The target was a Cro/Cl family transcriptional regulator from Turicimonas muris, possibly a single domain of the full protein. Its binding site combined an N-terminal helix with the end of a later helix and the polar loop following it.

Target sequence: MLLKEFASVSGKGFGMRLARALNVTPGIAYRWINGEKPTIQRCLQISMYTQNQVRCEEIRPDIDWNLISKYQKPDDSYLESKLCTPKNQI

Starting nanobody: EVQLVESGGGLVQPGGSLRLSCAASDYSFSKYVMGWYRQAPGKGREFVAAINGDDTTVYADSVKGRFTISRDNSKNTVYLQMNSLRAEDTAVYYCAAFDPEYPPKTYWGQGTQVTVSS

Predicted starting complex, target first:
């Protein structure tokens, strides 16, 4: 589901809730909803906030998420924090 | 806790129709965004359709005009009417429930197989 579509079904106040959850201004969250490209890290955070209802490839289809996933194992979960080290070490 | 039970999957010929149902066990059905997702073998999960408590609907472009999502709050049930089925619609279809205000958890059904084959 596109982020704009998810915002539509989530109803009024979604942009405010997203902004609070990600510790950004509501203006930044609104710009993302309307198609401004978030950073890779913000795409991951948005996707996690939506419980993967909005996938990273739906936010940034221009990024090869399969390549990123190959170097960023499922350790992006809370249980495995050691994979936050520089990519060239994995 | 929300339990979701899908039904209505099966084998159908191209151009055929199926109706999927998803019954929710939770008294708070009307607050959830209800949705259908599908996963074909060797592919990631794909969004199909969603409906909220105000009957706002969203469809993936691949299913617009062929699939219709609806809900019956009196039965705590969401439906997916699938018409003009194609081989590319073959997948396991999952029902999902999401609280748009407090999204710490999405609830998933077990999935129902839809196979479109000549």
């Amino acid at each position: 589901m596109l982020l704009k579509e998810f915002a539509s079904v989530s109803g009024k106040g979604f942009g405010m809730r997203l902004a609070r959850a990600l510790n950004v201004t509501p203006g930044i969250a609104y710009r993302w909803i309307n198609g401004e490209k978030p950073t890779i890290q913000r795409c991951l955070q948005i996707s996690m906030y939506t419980q993967n209802q909005v996938r990273c490839e739906e936010i940034r289809p221009d990024i090869d998420w399969n390549l990123i996933s190959k170097y960023q194992k499922p350790d992006d979960s809370y249980l495995e924090s050691k994979l936050c080290t520089p990519k060239n070490q994995i | 806790e929300v339990q979701l039970v899908e039904s209505g999957g099966g084998l159908v010929q191209p151009g055929g129709s199926l109706r999927l149902s998803c019954a929710a066990s939770d008294y708070s059905f009307s607050k959830y965004v209800m949705g259908w997702y599908r996963q074909a073998p060797g592919k990631g999960r794909e969004f199909v359709a969603a409906i909220n408590g105000d009957d706002t609907t969203v469809y993936a472009d691949s299913v617009k005009g062929r699939f219709t999502i609806s809900r019956d709050n009196s039965k705590n049930t969401v439906y997916l009417q699938m018409n003009s089925l194609r081989a590319e619609d073959t997948a396991v279809y999952y029902c999902a429930a999401f609280d748009p205000e407090y999204p710490p958890k999405t609830y998933w059904g077990q999935g129902t197989q839809v196979t479109v084959s000549s």

Residues are numbered sequentially along each chain, not by an antibody scheme. All structures and outcomes were computed, and none was measured. Each step altered the working design, the best nanobody so far, and was compared with it.

## Step 1: V33→T

Predicted affinity worsened with V33→T in CDR1. Threonine packed on target V9, as valine had, and added a hydrogen bond to its backbone. However, binder N52 lost its own bond to that backbone, and binder R45 its bond to target N52. The new hydroxyl apparently did not repay these losses.

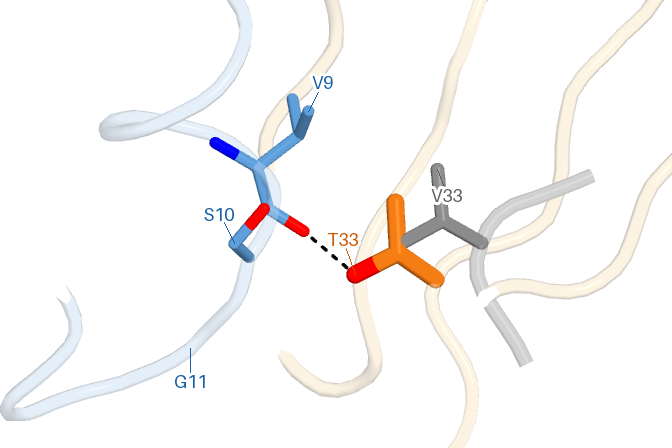
V33→T beside target V9, S10 and G11, with the old side chain gray, the new one orange and the target blue. In every panel, a dashed line is a polar contact in that particular model; some don't hold up in repeat predictions, and the text doesn't count them.

## Step 2: P103→I

According to the model, P103→I in CDR3 increased binding, and it was adopted. Proline had touched only target Y49, whereas isoleucine also reached F6 and F14, plausibly burying more of this aromatic patch. Framework W108 also came to rest on target Q53.

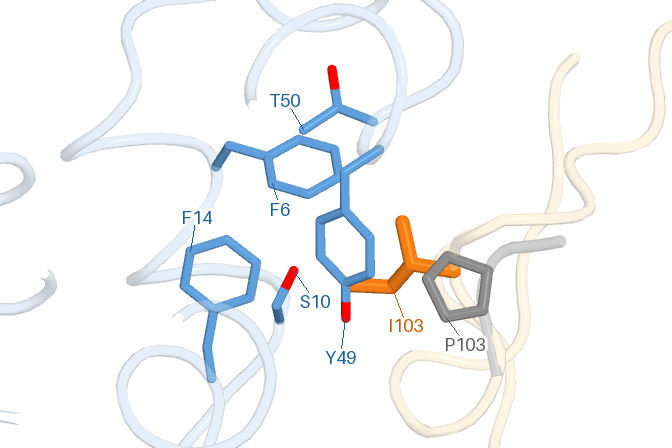
P103→I with target F6, S10, F14, Y49 and T50.

## Step 3: I103→F

Against the working design, I103→F lost on predicted affinity. Phenylalanine met the same three target aromatics, but binder W108 left target Q53. The larger ring may have shifted the binder without finding new partners.

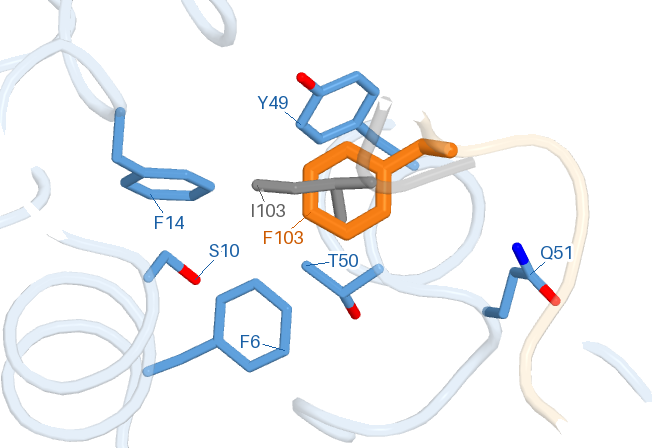
I103→F with target F6, S10, F14, Y49, T50 and Q51.

## Step 4: F98→Y

Computed affinity improved with F98→Y in CDR3, which was carried forward. The ring still packed on target F6 and Q53, while the added hydroxyl hydrogen-bonded to S10, probably explaining the gain. Binder I103 also reached target T50, although binder T106 lost a backbone bond to target Q51.

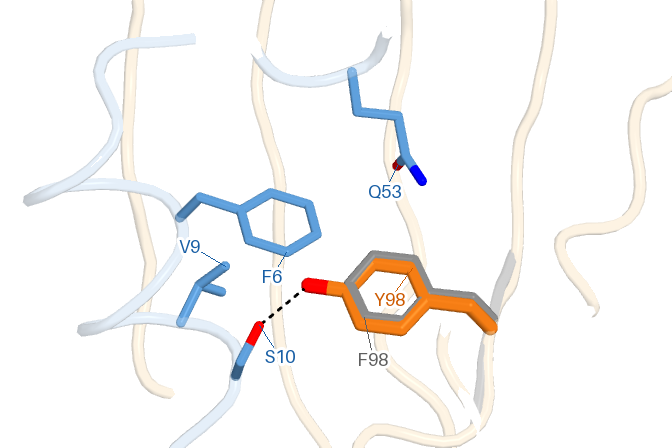
F98→Y with target F6, V9, S10 and Q53.

## Step 5: Y98→F + P100→L

The prediction for Y98→F + P100→L was strongly unfavorable, and the binder could not be placed reliably. Binder Y98 had bonded to target S10, while P100 had packed on S10 and bonded to R17 through its backbone. Since the design from step 2 differed from this variant only at position 100, leucine was the likely cause, perhaps because proline had shaped the loop.

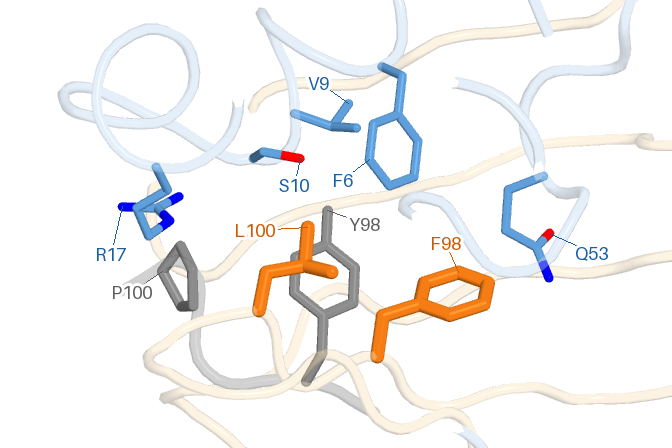
Y98→F + P100→L with target F6, V9, S10, R17 and Q53.

## Step 6: V33→L

V33→L was expected to lose heavily on binding. The model found no dependable arrangement for the complex, so no new contacts could be read. Valine's place against target V9 may have been too tight for leucine.

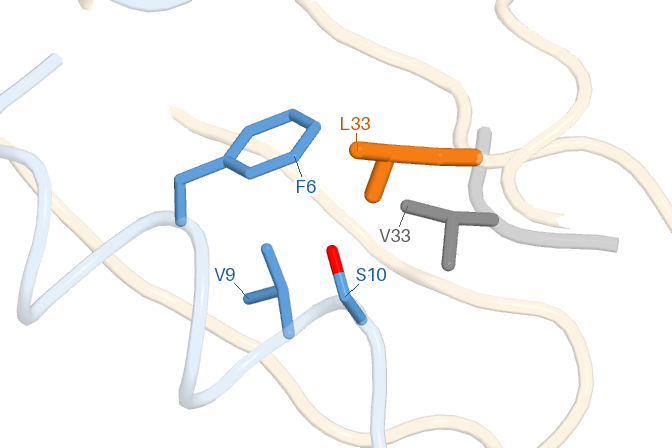
V33→L with target F6, V9 and S10.

## Step 7: I103→P + K105→L

Predicted affinity rose with I103→P + K105→L, and both substitutions were kept. The restored proline packed on target F6 and Y49 but gave up F14 and T50. Neither lysine nor leucine at 105 touched the target consistently, yet binder T106 and W108 each gained a hydrogen bond to target Q51. CDR3 may have settled better overall, but neither substitution could be credited alone.

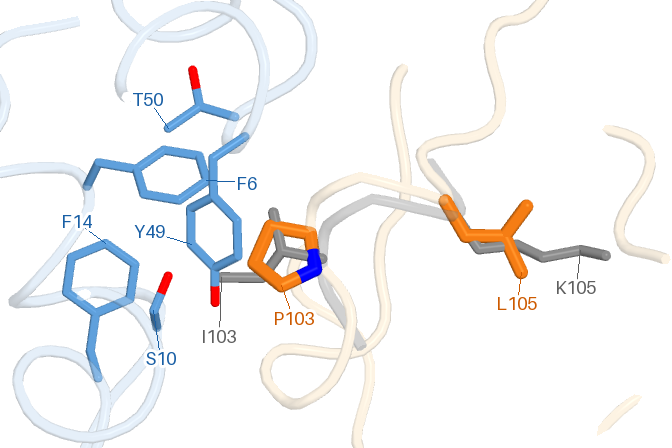
I103→P + K105→L with target F6, S10, F14, Y49 and T50.

## Step 8: V33→I + E101→L

In the model, V33→I + E101→L sharply decreased binding. Isoleucine reached target S10 as well as V9, while leucine lost the glutamate's contact with target R17, a potentially favorable charge pairing. Binder Y98 lost its bond to target S10, P103 its packing on F6, and T106 its backbone bond to Q51. Either substitution could have been responsible.

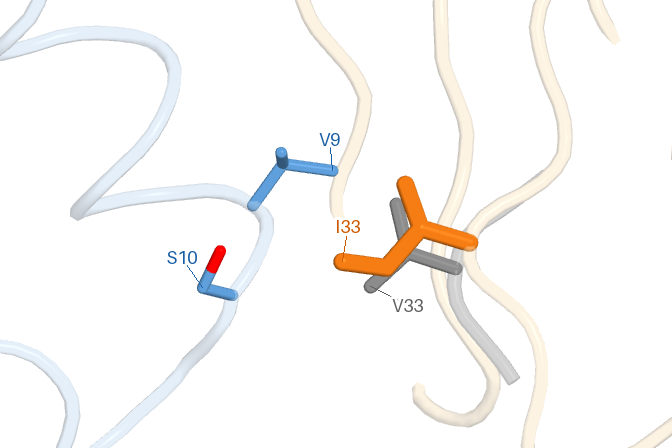
V33→I with target V9 and S10.

## Step 9: T106→K

The T106→K variant fell far behind the working design in predicted affinity. This CDR3 threonine had hydrogen-bonded to target Q51 and Q53. Lysine packed on both and bonded to the Q51 backbone, but the Q53 bond disappeared, as did binder W108's contacts with both glutamines. A short polar side chain seemed to suit this network better.

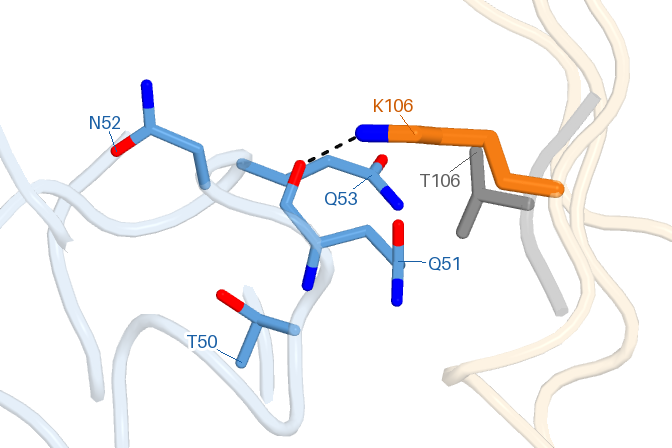
T106→K with target T50, Q51, N52 and Q53.

## Step 10: D55→G

Computed affinity was essentially unaltered by D55→G in CDR2, and the substitution was not kept. Neither residue made lasting contact with the target, and binder V58 slipped off target V9 at little apparent cost.

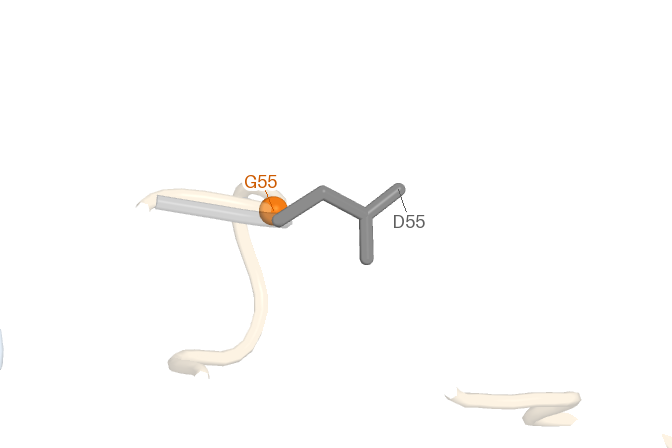
D55→G, with no target residue near enough to draw.

## Step 11: A96→I

A96→I, at the base of CDR3, was predicted to be unfavorable. Both residues only grazed target Q53. Binder Y37 gained a bond to the Q53 backbone, but W108 no longer packed on that glutamine, suggesting that the added bulk disturbed its neighbors.

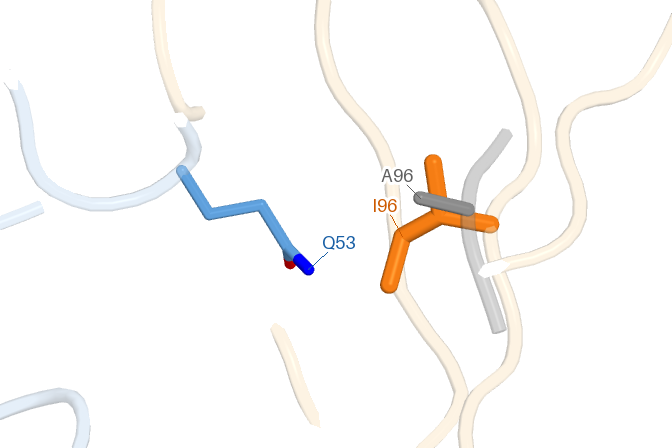
A96→I with target Q53.

## Step 12: P103→S

P103→S was expected to bind much more weakly than the working design. Proline had packed on target F6 and Y49, whereas serine merely brushed Y49, and binder W108 lost hold of target Q51 and Q53. A small polar residue probably covered the aromatic patch poorly.

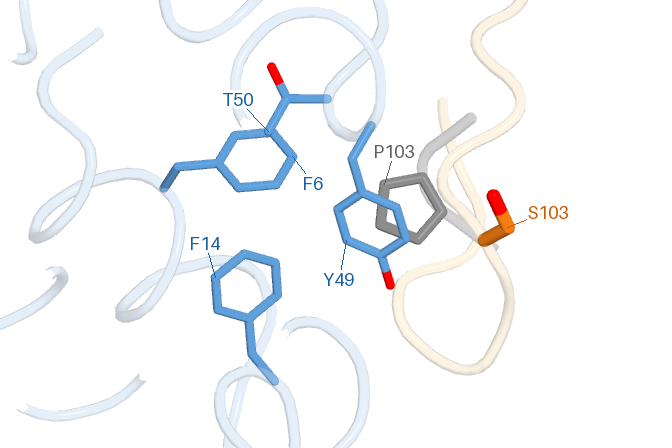
P103→S with target F6, F14, Y49 and T50.

## Step 13: Y59→S

Predicted affinity was roughly maintained with Y59→S in CDR2, and the working design stayed unchanged. Tyrosine had only skimmed target E5, so serine's lack of contact seemed to matter little.

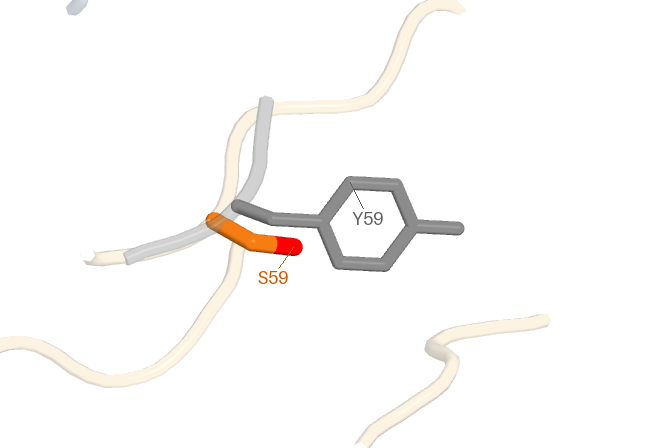
Y59→S, with no target residue within drawing range.

## Step 14: Y98→R

According to the model, Y98→R greatly decreased binding. Arginine still packed on target F6 and bonded to S10, but it left Q53, and binder T106 lost its packing and backbone bond with target Q51. The S10 bond was apparently insufficient without the aromatic ring.

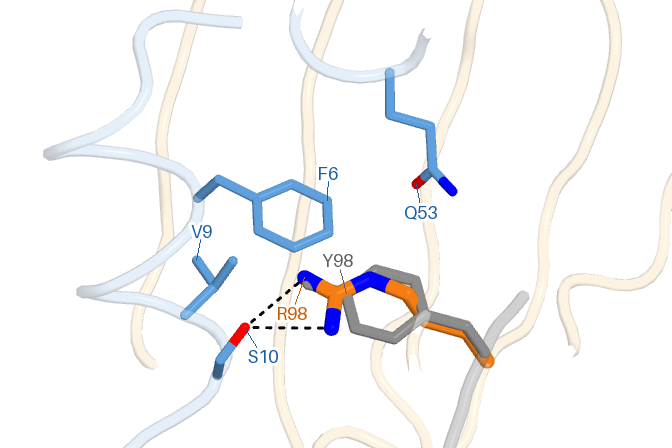
Y98→R with target F6, V9, S10 and Q53.

## Step 15: Y98→P

Y98→P lost to the working design by a wide margin in predicted affinity, and its placement on the target was uncertain. Proline lacked the ring and hydroxyl that had engaged target F6, Q53 and S10, and may also have distorted CDR3.

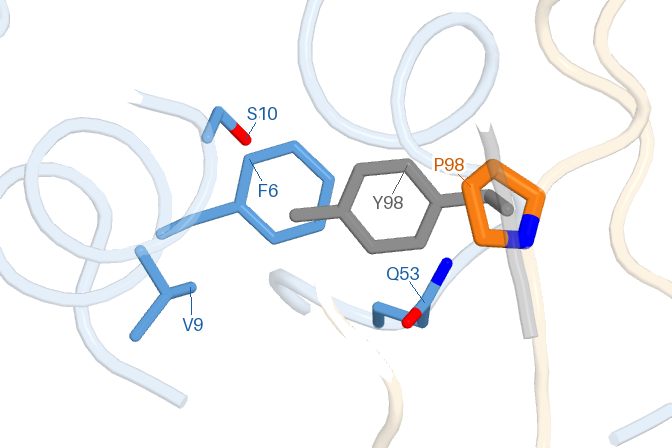
Y98→P laid onto the earlier design's pose, with target F6, V9, S10 and Q53.

## Step 16: V33→I + T56→G

Computed affinity was severely compromised by V33→I + T56→G, and no trustworthy complex emerged. Valine had packed on target V9, while the CDR2 threonine had lightly touched S8 and V9. Crowding at 33 would fit the earlier results, but the effect of glycine could not be separated.

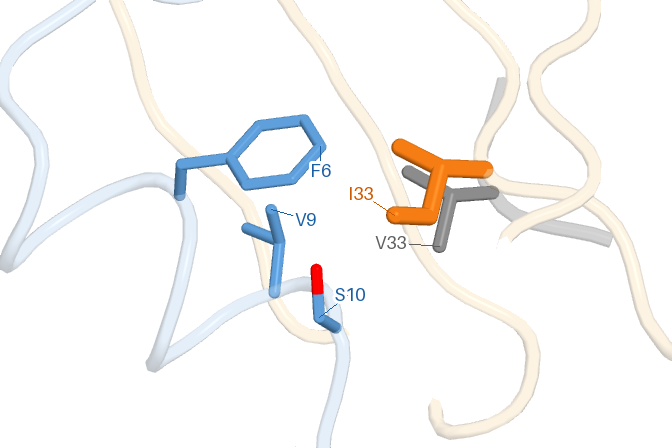
V33→I with target F6, V9 and S10.

## Step 17: P104→W

The prediction for P104→W in CDR3 was favorable, and it was adopted. Tryptophan kept proline's packing on target Y49 and backbone bond to Q51, and added packing on C84 and a backbone-to-backbone bond with Y49. The broad ring plausibly extended the interface, while replacing proline supplied a backbone NH. Binder T106 also gained packing on target Q53, and V58 left target V9.

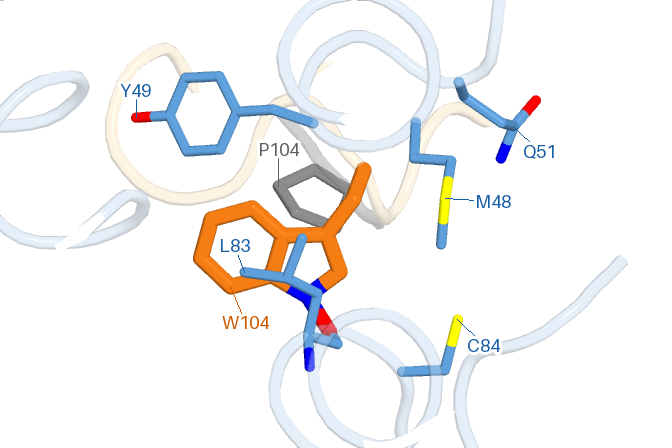
P104→W with target M48, Y49, Q51, L83 and C84, the old binder laid onto the new pose.

## What the predictions favored

The best design carried F98→Y + P104→W + K105→L, with proline restored at 103. It was predicted to bind far better than the starting nanobody, through a confidently modelled interface.

Final nanobody: EVQLVESGGGLVQPGGSLRLSCAASDYSFSKYVMGWYRQAPGKGREFVAAINGDDTTVYADSVKGRFTISRDNSKNTVYLQMNSLRAEDTAVYYCAAYDPEYPWLTYWGQGTQVTVSS

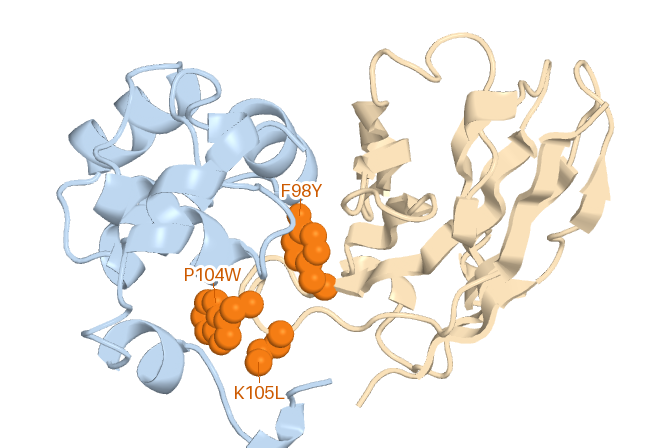
The final complex, with the target pale blue, the binder pale orange and side chains differing from the start as orange spheres.

CDR3 carried most of the interface. The predictions favored an aromatic ring with a hydroxyl at binder position 98, spanning target F6, S10 and Q53, and proline at 100 beside target S10 and R17. The target's aromatic patch preferred a moderately sized nonpolar residue at binder 103, either isoleucine or proline, the latter prevailing when introduced with L105. Tryptophan suited 104, against target Y49 and C84. Target Q51 and Q53 favored hydrogen-bonding partners, supplied by binder T106 and the framework's Y37 and W108, while target V9 was best met by a compact valine at binder 33.

Binder positions 55 and 59 tolerated the smaller residues tried. The predictions argued against polarity or extra bulk at 33, added bulk at 96, arginine or proline at 98, leucine at 100, serine or phenylalanine at 103, and lysine at 106.